# Editing a minibinder against a DUF4468 domain-containing protein

The starting design is an 87-residue minibinder that rests mainly on two of its strands. Its target is a DUF4468 domain-containing protein from unclassified Bacteroidota.

Target sequence: MKKLLMLSIALLIASTGFSQKIKLISGSLSSVKGEDVLEIQFTYDNMRVGKMTEEDYVRDKRAEADKKDGDGGDRWHNAWLADRDNRFEPKFIELFNKYAAKADIIVDQYREDTKYIMVVNTYFIEPGFNVGISSKPAFVNMKISFVERSNPDRPVAVFDIIQARGSTAFDLGHRVQESYALAGKKFGAAMKKFLK

Starting binder: MIVKNPDKKSSVTYDGKEYPLEPRIEFPDGIVVEFKADGKVKNLTANFLERKDGKKRLKSITVSNINIPEIVLYKDGKEIARKRRRR

Computed backbone of the complex, before any changes:
């Protein structure tokens, strides 16, 4: 009886899907206490998209777009890269700052005057889909490293952000943008705890 | 400052108000911003904490429809932030 109930509870938890998880992998933010601003940097090295490497995903999407229009693949690829600057990174920063400001800390890009850098590596994107009658949300996984500017090869803290859920919008960029928004919100809200 | 796309309306938003883009803007609260533009179309937000009455508040300056590779912020004549995008 108890074992069947415990199994049923575990199945219910698993069947509700995964919520975003923040895991401290190593180190701590104790040395970052007292800093007002960190430079934030975003990286996409060795990223997987669904079941593919980014290279394979991009190749397939370019080929698909070229079938519709001779320059379609180039336009798709340019939009894929441009979304980083125009949607993903700004949305993460916006939501992170909204919630982390309660802990007296914010991030900003292109700030060479900060002692610490927050490096956000996106290593996985689930792009999702929407075909009207059926949809799947996007999500992202990120590794967030805090490094001292003078010693960038030895992070003071490393976090893993798992399954930051995005939207089910028709537009891919919007689906992923909302993953960055949620990641920024949840991690920003957690900063007060991590800076204790 | 050189703006290469004059047909795009460039604007600066701060504290809920819109300002025309100029190389230097002094805001009513005493924050001063200086810009360097390269004429490309982009949006950029600079974020900072303003300390007032012992409290810190998130503030941001958003520049629309022009690329700004460098922004410098001052308060009371003192540089408080410098944002420089390398190409």
């Amino acid at each position: 009886m108890k074992k069947l109930l415990m199994l049923s509870i575990a199945l219910l938890i698993a069947s509700t899907g995964f919520s975003q998880k923040i895991k401290l992998i190593s180190g701590s933010l104790s040395s970052v206490k007292g800093e007002d601003v960190l430079e934030i940097q975003f990286t996409y090295d060795n990223m997987r998209v669904g079941k593919m490497t980014e290279e394979d995903y991009v190749r397939d999407k370019r080929a698909e777009a070229d079938k519709k229009d001779g320059d379609g693949g180039d336009r798709w690829h340019n939009a894929w890269l441009a979304d980083r600057d125009n949607r993903f990174e700004p949305k993460f920063i916006e939501l992170f700052n909204k919630y982390a400001a309660k802990a007296d800390i914010i991030v900003d890009q292109y700030r060479e005057d900060t002692k610490y850098i927050m490096v956000v590596n996106t290593y996985f994107i689930e792009p999702g889909f929407n075909v009207g009658i059926s949809s799947k949300p996007a999500f992202v996984n990120m590794k967030i490293s805090f490094v001292e500017r003078s010693n960038p090869d030895r992070p003071v803290a490393v976090f893993d952000i798992i399954q930051a859920r995005g939207s089910t919008a028709f537009d891919l960029g919007h689906r992923v943008q909302e993953s960055y928004a949620l990641a920024g919100k949840k991690f920003g809200a957690a900063m007060k705890k991590f800076l204790k | 400052m050189i703006v290469k796309n004059p047909d795009k309306k460039s604007s600066v938003t701060y504290d809920g108000k819109e300002y025309p883009l100029e190389p230097r803007i002094e805001f009513p609260d005493g924050i001063v911003v200086e810009f360097k533009a390269d004429g490309k179309v982009k949006n950029l937000t600079a974020n900072f904490l303003e300390r007032k009455d012992g409290k810190k508040r998130l503030k941001s300056i958003t520049v629309s429809n022009i690329n700004i590779p460098e922004i410098v912020l001052y308060k009371d004549g003192k540089e408080i932030a410098r944002k420089r995008r390398r190409r």

One binder strand lays Asn47 against the target's Asp108 and Leu49 against its Asp36, Asp104 and Ile106. The other runs along target residues 108 to 111, with salt bridges around it. Every structure and binding effect here is computed, not measured. Each step edits the best design so far and is compared with it.

## Step 1: alanine 46 to arginine, lysine 56 to leucine

Binder Ala46 grazes target Asp108, while binder Lys56 salt-bridges to target Asp36 and lies against Asp104. Do these edits damage binding?

Prediction: They do; binding suffers. No reliable pose emerges. Leucine cannot keep the salt bridge and arginine may crowd the interface, but either could be responsible.

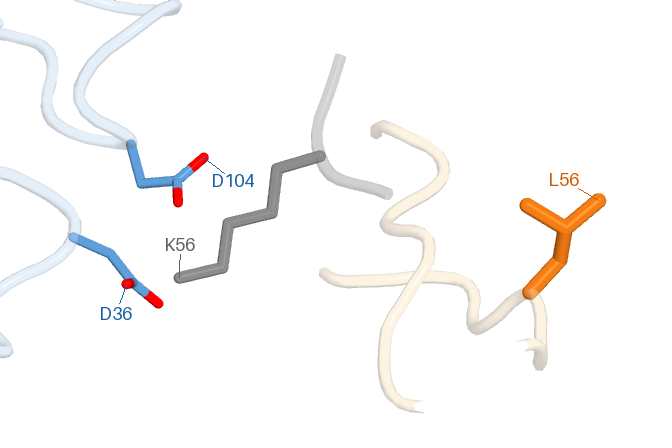
Lysine 56 to leucine, overlaid on the earlier pose near target Asp36 and Asp104, with the old side chain gray, the new orange and target residues blue. Here and below, any dashes link polar atoms that lie close in one sampled model; the text goes by what most predictions agree on, which may be fewer bonds.

## Step 2: asparagine 47 to serine, arginine 86 to tyrosine

Binder Asn47 packs and hydrogen-bonds with target Asp108, and binder Arg86 pairs with target Glu112. Does this variant bind better?

Prediction: No, binding stays about the same. Ser47 makes backbone hydrogen bonds to target Asp108 and Arg111, while Tyr86 finds no lasting partner. The Glu112 salt bridge seems dispensable here, but neither edit is kept.

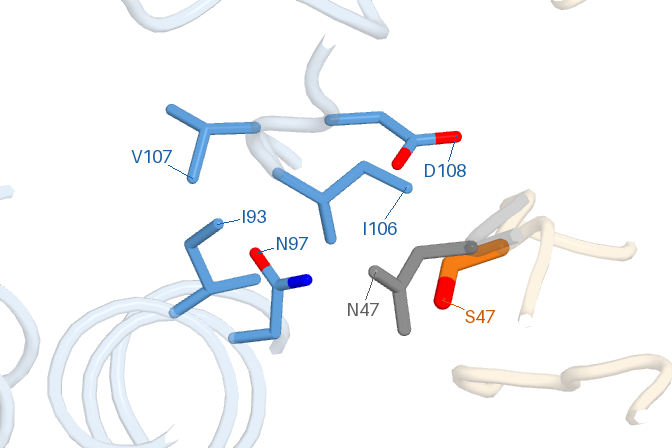
Asparagine 47 to serine near target Ile93, Asn97 and Asp108.

## Step 3: phenylalanine 48 to tyrosine

Binder Phe48 brushes target Ile106. Does tyrosine reduce affinity?

Prediction: Yes, it reduces it. The binder's placement becomes uncertain. Only a hydroxyl is added, so this position may need a wholly nonpolar side chain.

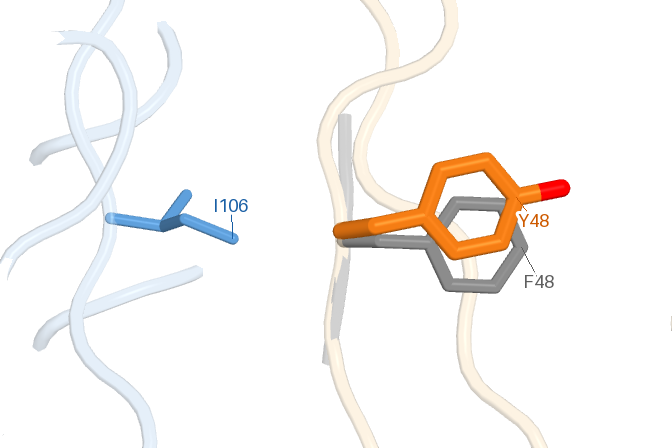
Phenylalanine 48 to tyrosine beside target Ile106.

## Step 4: leucine 44 to methionine, arginine 57 to threonine

Binder Leu44 just reaches target Tyr110, and binder Arg57 has no steady target contact. Is the pair good or bad for binding?

Prediction: Good, and both edits carry forward. Met44 still only grazes the tyrosine and Thr57 stays clear of the target, so the contacts do not explain the gain.

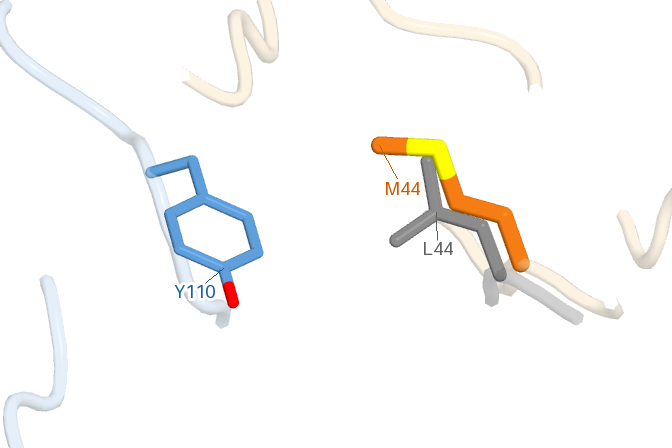
Leucine 44 to methionine beside target Tyr110.

## Step 5: alanine 46 to aspartate, arginine 85 to proline

Binder Ala46 grazes target Asp108. Binder Arg85 salt-bridges to target Asp85 and both packs and hydrogen-bonds with Tyr110. Would these edits make a stronger or weaker binder?

Prediction: Weaker. Pro85 keeps only a faint touch on target Tyr110, and binder Arg86 trades its salt bridge for packing on that ring. Asp46 also brings like charge near target Asp108. Either edit could plausibly hurt.

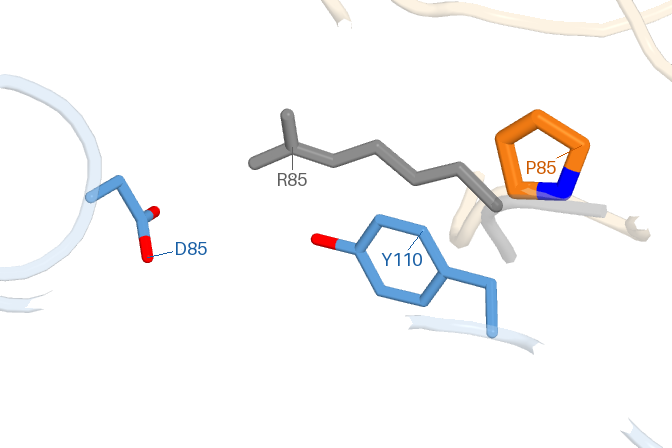
Arginine 85 to proline near target Asp85 and Tyr110.

## Step 6: leucine 49 to phenylalanine, leucine 58 to glutamine

Binder Leu49 rests on target Asp36, Asp104 and Ile106, and binder Leu58 on target Asn97 and Ile106. Would you agree that this variant beats the best design so far?

Prediction: Disagree; it is about equal. Phe49 adds contact with target Ile105, while Gln58 hydrogen-bonds to the target's Asn97 backbone and still meets Ile106. This patch appears to tolerate some variation, but the edits are dropped.

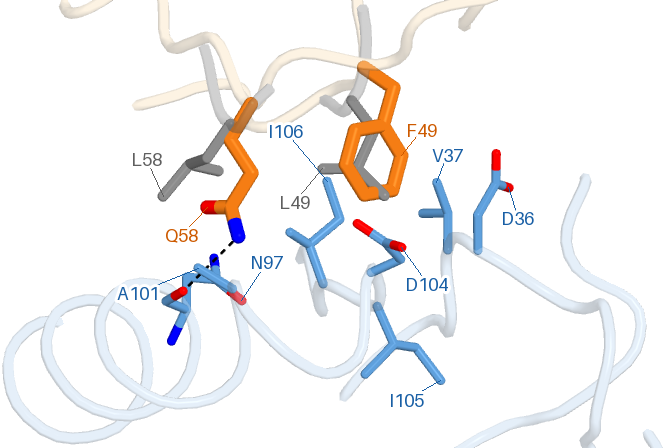
Leucine 49 to phenylalanine and leucine 58 to glutamine near target Asn97, Asp104, Ile105 and Ile106.

## Step 7: lysine 9 to asparagine, valine 72 to isoleucine

Neither binder Lys9, in a loop, nor Val72, in a strand, holds the target. Does editing them harm binding?

Prediction: It does; binding suffers. The complex has no dependable arrangement. Contacts offer no explanation, though the binder's own fold might be affected.

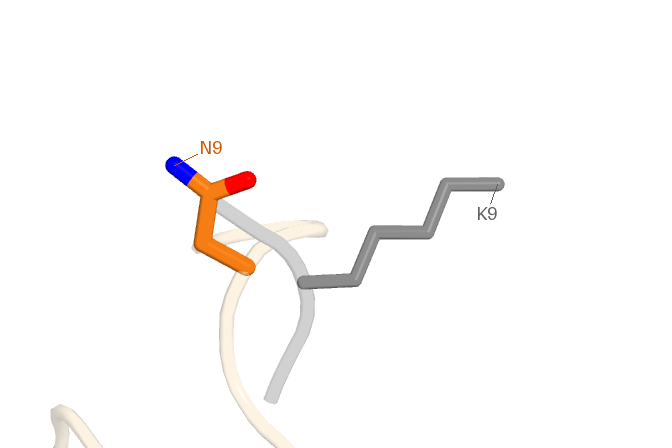
Lysine 9 to asparagine, with no target residue close enough to draw.

## Step 8: lysine 42 to tyrosine

Binder Lys42, originally salt-bridged to target Asp85, now only skims Asp85 and Asn86. Does tyrosine make the binder bind better?

Prediction: Yes, binding goes up, and the edit is kept. Tyr42 has no stable target contact, and binder Leu49 loses touch with target Asp36. The benefit may be indirect, since a ring-bearing residue often suits a strand.

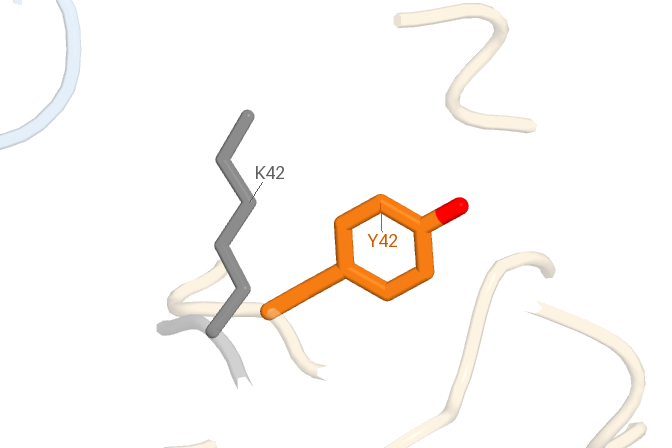
Lysine 42 to tyrosine, with the old binder overlaid on the new pose and no target residue close enough to draw.

## Step 9: asparagine 47 to phenylalanine, lysine 83 to valine

Binder Asn47 hydrogen-bonds to target Asp108. Binder Lys83 salt-bridges to that aspartate, lies against Arg111 and bonds to the Gln109 backbone. Do the edits lower affinity?

Prediction: Yes, sharply. Phe47 packs against target Ile93 and Asp108, and Val83 against target Tyr110 and Arg111. Asp108 loses both polar side-chain partners, and binder Lys56 loses its salt bridge, which may be costly in this background.

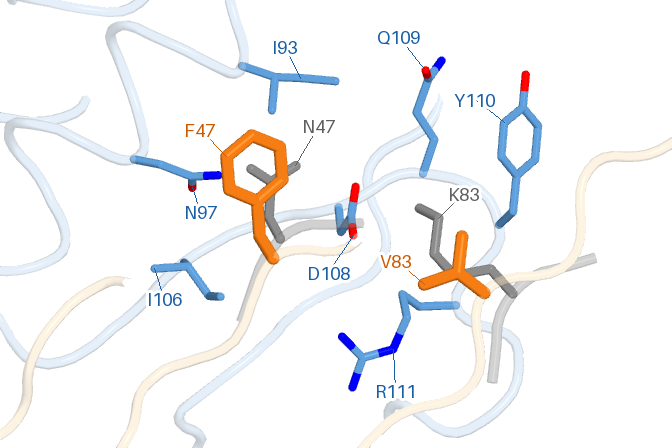
Asparagine 47 to phenylalanine and lysine 83 to valine near target Ile93, Asp108, Tyr110 and Arg111.

## Step 10: valine 41 to threonine, asparagine 47 to phenylalanine

Binder Val41 sits in a loop off the target, while binder Asn47 hydrogen-bonds to target Asp108. Good or bad for binding?

Prediction: Bad. Phe47 again reaches target Ile93 and keeps the backbone bond to Asp108, but binder Lys83 releases target Gln109. Thr41 contacts nothing on the target, and the blame cannot be divided.

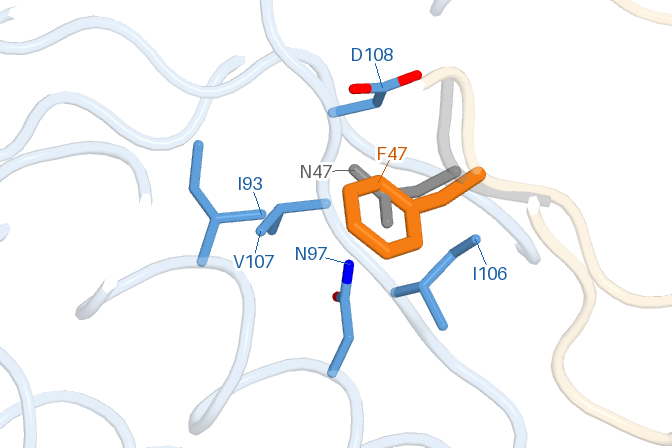
Asparagine 47 to phenylalanine near target Ile93, Asn97 and Asp108.

## Step 11: phenylalanine 48 to arginine, arginine 87 to phenylalanine

Binder Phe48 lightly meets target Ile106, and the binder's terminal Arg87 has no regular partner. Would the result be stronger or weaker?

Prediction: Much weaker. No convincing pose is found. As with tyrosine, polarity at position 48 is a likely problem, though Phe87 may contribute.

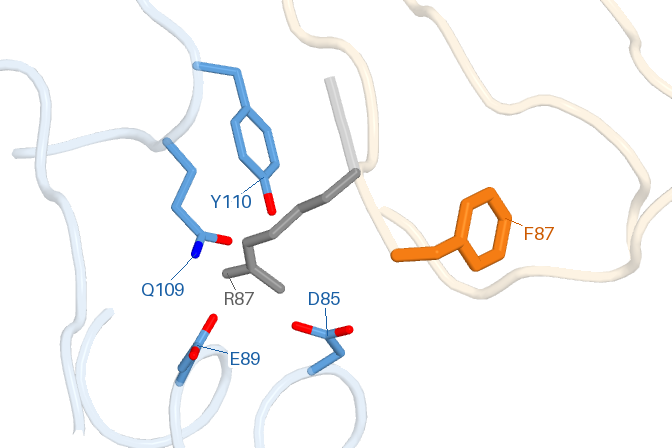
Arginine 87 to phenylalanine near target Asp85, Glu89 and Tyr110.

## Step 12: lysine 83 to tyrosine, arginine 84 to phenylalanine

Binder Lys83 engages target Asp108, Gln109 and Arg111, and binder Arg84 pairs backbone to backbone with target Tyr110. Would you agree that this variant binds better?

Prediction: Disagree; it binds far worse. Its position on the target is unresolved. Two adjacent rings may disrupt the close strand pairing.

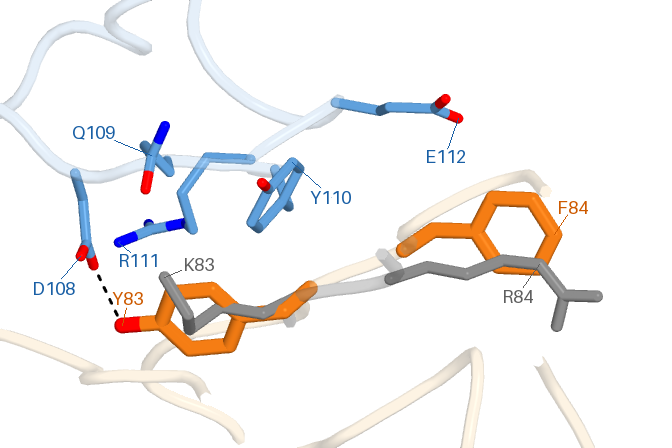
Lysine 83 to tyrosine and arginine 84 to phenylalanine along target Asp108 to Glu112.

## Step 13: glutamate 26 to threonine, asparagine 47 to phenylalanine

Binder Glu26 makes no steady target contact, and binder Asn47 still hydrogen-bonds to target Asp108. Do these edits damage binding?

Prediction: They don't; binding improves, and both are kept. Phe47 now covers target Asn97 as well as Ile93 and Asp108, while Thr26 stays off the target. Fuller packing may help, but phenylalanine's earlier results suggest that its value depends on the accompanying edit.

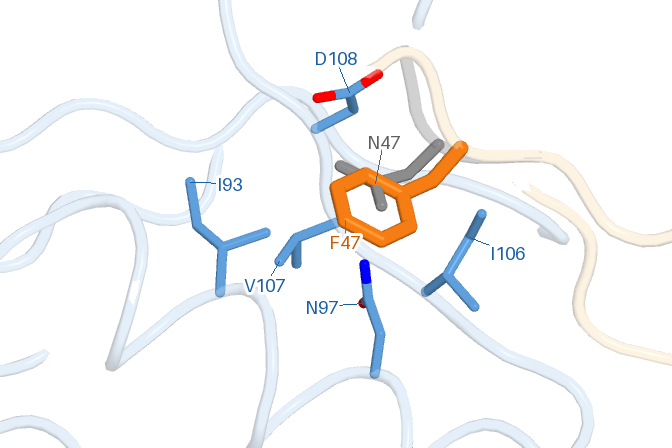
Asparagine 47 to phenylalanine near target Ile93, Asn97 and Asp108.

## Step 14: leucine 58 to methionine, lysine 83 to tyrosine

Binder Leu58 leans on target Asn97. Binder Lys83 salt-bridges to target Asp108 and packs against Tyr110. Does the pair improve binding?

Prediction: No, it binds far worse. The model cannot place the binder with confidence. Both Tyr83 variants fare this way, suggesting that the ring fits poorly, although it is never tested alone.

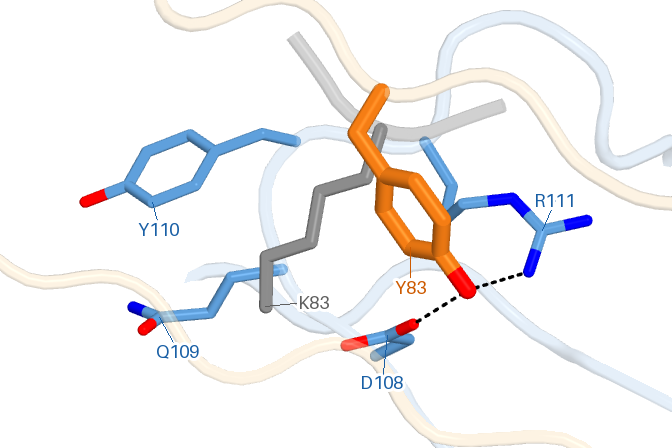
Lysine 83 to tyrosine near target Asp108, Tyr110 and Arg111.

## Step 15: isoleucine 31 to threonine

Binder Ile31 lies in a strand, without a lasting target contact. Does threonine reduce affinity?

Prediction: Yes, greatly. Thr31 also stays off the target, and binder Phe47 even gains a backbone bond to target Arg111. The isoleucine may provide nonpolar support within the binder.

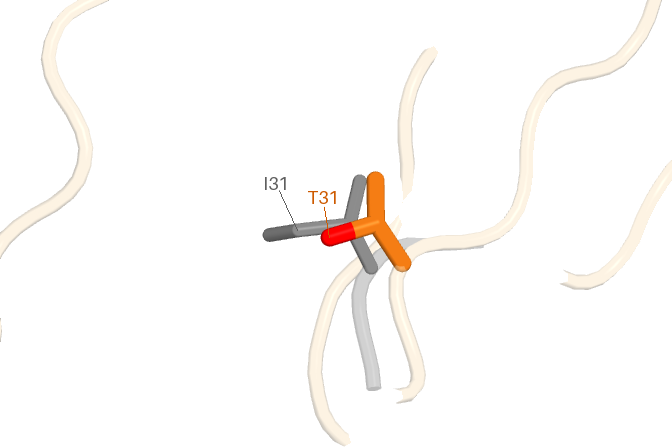
Isoleucine 31 to threonine, with no target residue close enough to draw.

## Step 16: leucine 58 to tyrosine, arginine 85 to tryptophan

Binder Leu58 touches target Asn97, while binder Arg85 pairs with target Asp85 and rests on Tyr110. Good or bad for binding?

Prediction: Very bad. No trustworthy complex results. Tryptophan cannot supply the salt bridge, and either large ring might crowd the target.

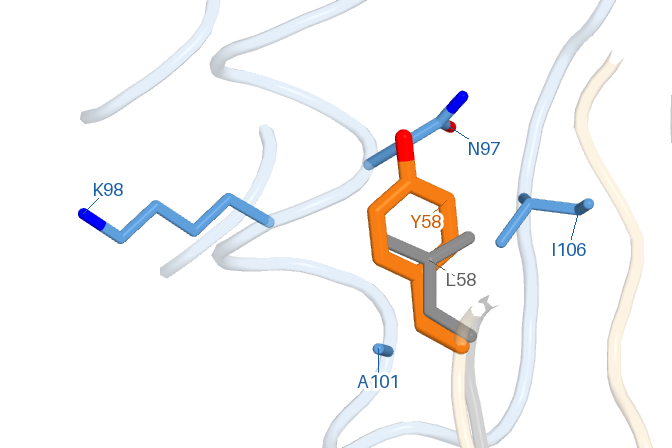
Leucine 58 to tyrosine near target Asn97, Lys98, Ala101 and Ile106.

## Step 17: isoleucine 66 to alanine, lysine 83 to valine

Binder Ile66 does not hold the target, and binder Lys83 contacts target Asp108 and Tyr110. Would these edits give a stronger or weaker binder?

Prediction: Stronger, and both carry forward. Val83 nestles against target Tyr110 and Arg111, while Ala66 makes no target contact. Binder Asn43 gains a hydrogen bond to target Asn86, and binder Met44 settles onto Tyr110. This closer fit may offset the salt bridges lost at binder positions 56 and 83. Valine accompanied a large loss in step 9, so Thr26 or Ala66 may be what accommodates it.

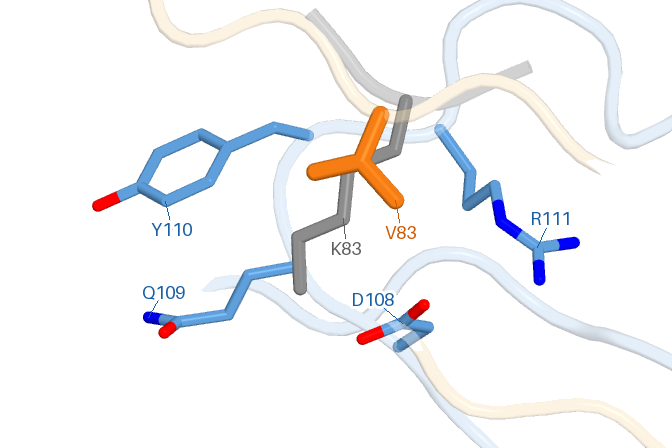
Lysine 83 to valine near target Asp108, Tyr110 and Arg111.

## Step 18: phenylalanine 47 to tryptophan, arginine 85 to methionine

Binder Phe47 covers target Ile93, Asn97 and Asp108, and binder Arg85 holds target Asp85 and Tyr110. Would you agree that this variant is the better binder?

Prediction: Disagree; it binds worse. Trp47 extends to target Glu94, and Met85 still packs on Tyr110, but arginine's salt bridge and hydrogen bond vanish. So do the new contacts of binder Asn43 and Met44. Lost polar anchoring or the larger ring could be responsible.

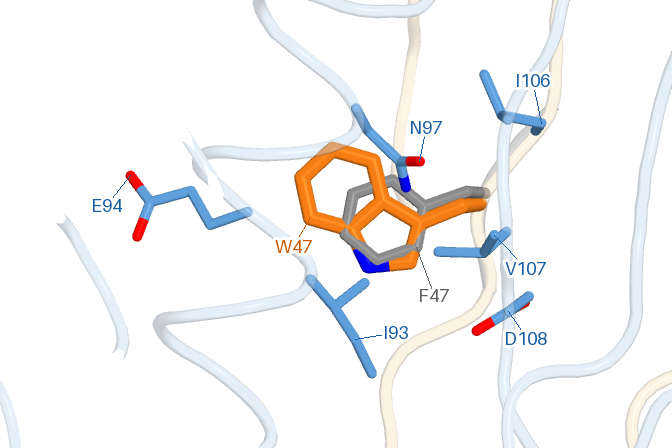
Phenylalanine 47 to tryptophan near target Ile93, Glu94, Asn97 and Asp108.

## The resulting design

The best design overall comes from step 17 and carries Thr26, Tyr42, Met44, Phe47, Thr57, Ala66 and Val83. It is predicted to bind far better than the start, with a confidently modelled interface.

Final binder: MIVKNPDKKSSVTYDGKEYPLEPRITFPDGIVVEFKADGKVYNMTAFFLERKDGKKTLKSITVSNANIPEIVLYKDGKEIARVRRRR

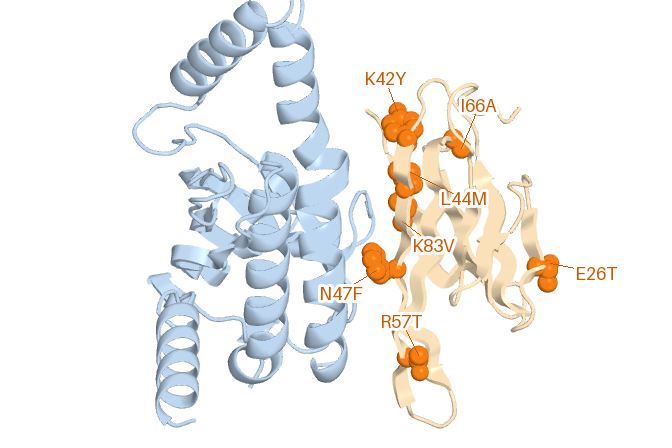
The whole final complex, with the target pale blue, the binder pale orange and side chains that differ from the start as orange spheres.

## What does this target want from a binder?

The predictions favor a binder gathered around target Tyr110, with backbone pairing from position 84 and packing from Met44, a compact Val83 and Arg85. They favor keeping that arginine, which also pairs with target Asp85: every variant replacing it does worse, though always alongside another edit. Binder Asn43 and Arg86 add polar links to target Asn86 and Glu112.

Nearby, they favor phenylalanine at binder position 47, over target Ile93, Asn97 and Asp108, although it and Val83 succeed only in certain combinations. Medium-sized nonpolar residues at binder positions 49 and 58 cover target Ile106 and Asn97, with some room for alternatives, while binder Lys56 rests on target Asp104.

The predictions argue against polar replacements for binder Ile31 and Phe48 and, less certainly, against charge at 46 or tyrosine at 58 or 83. Residues that never touch the target can matter greatly, and extra contacts alone do not ensure better predicted binding.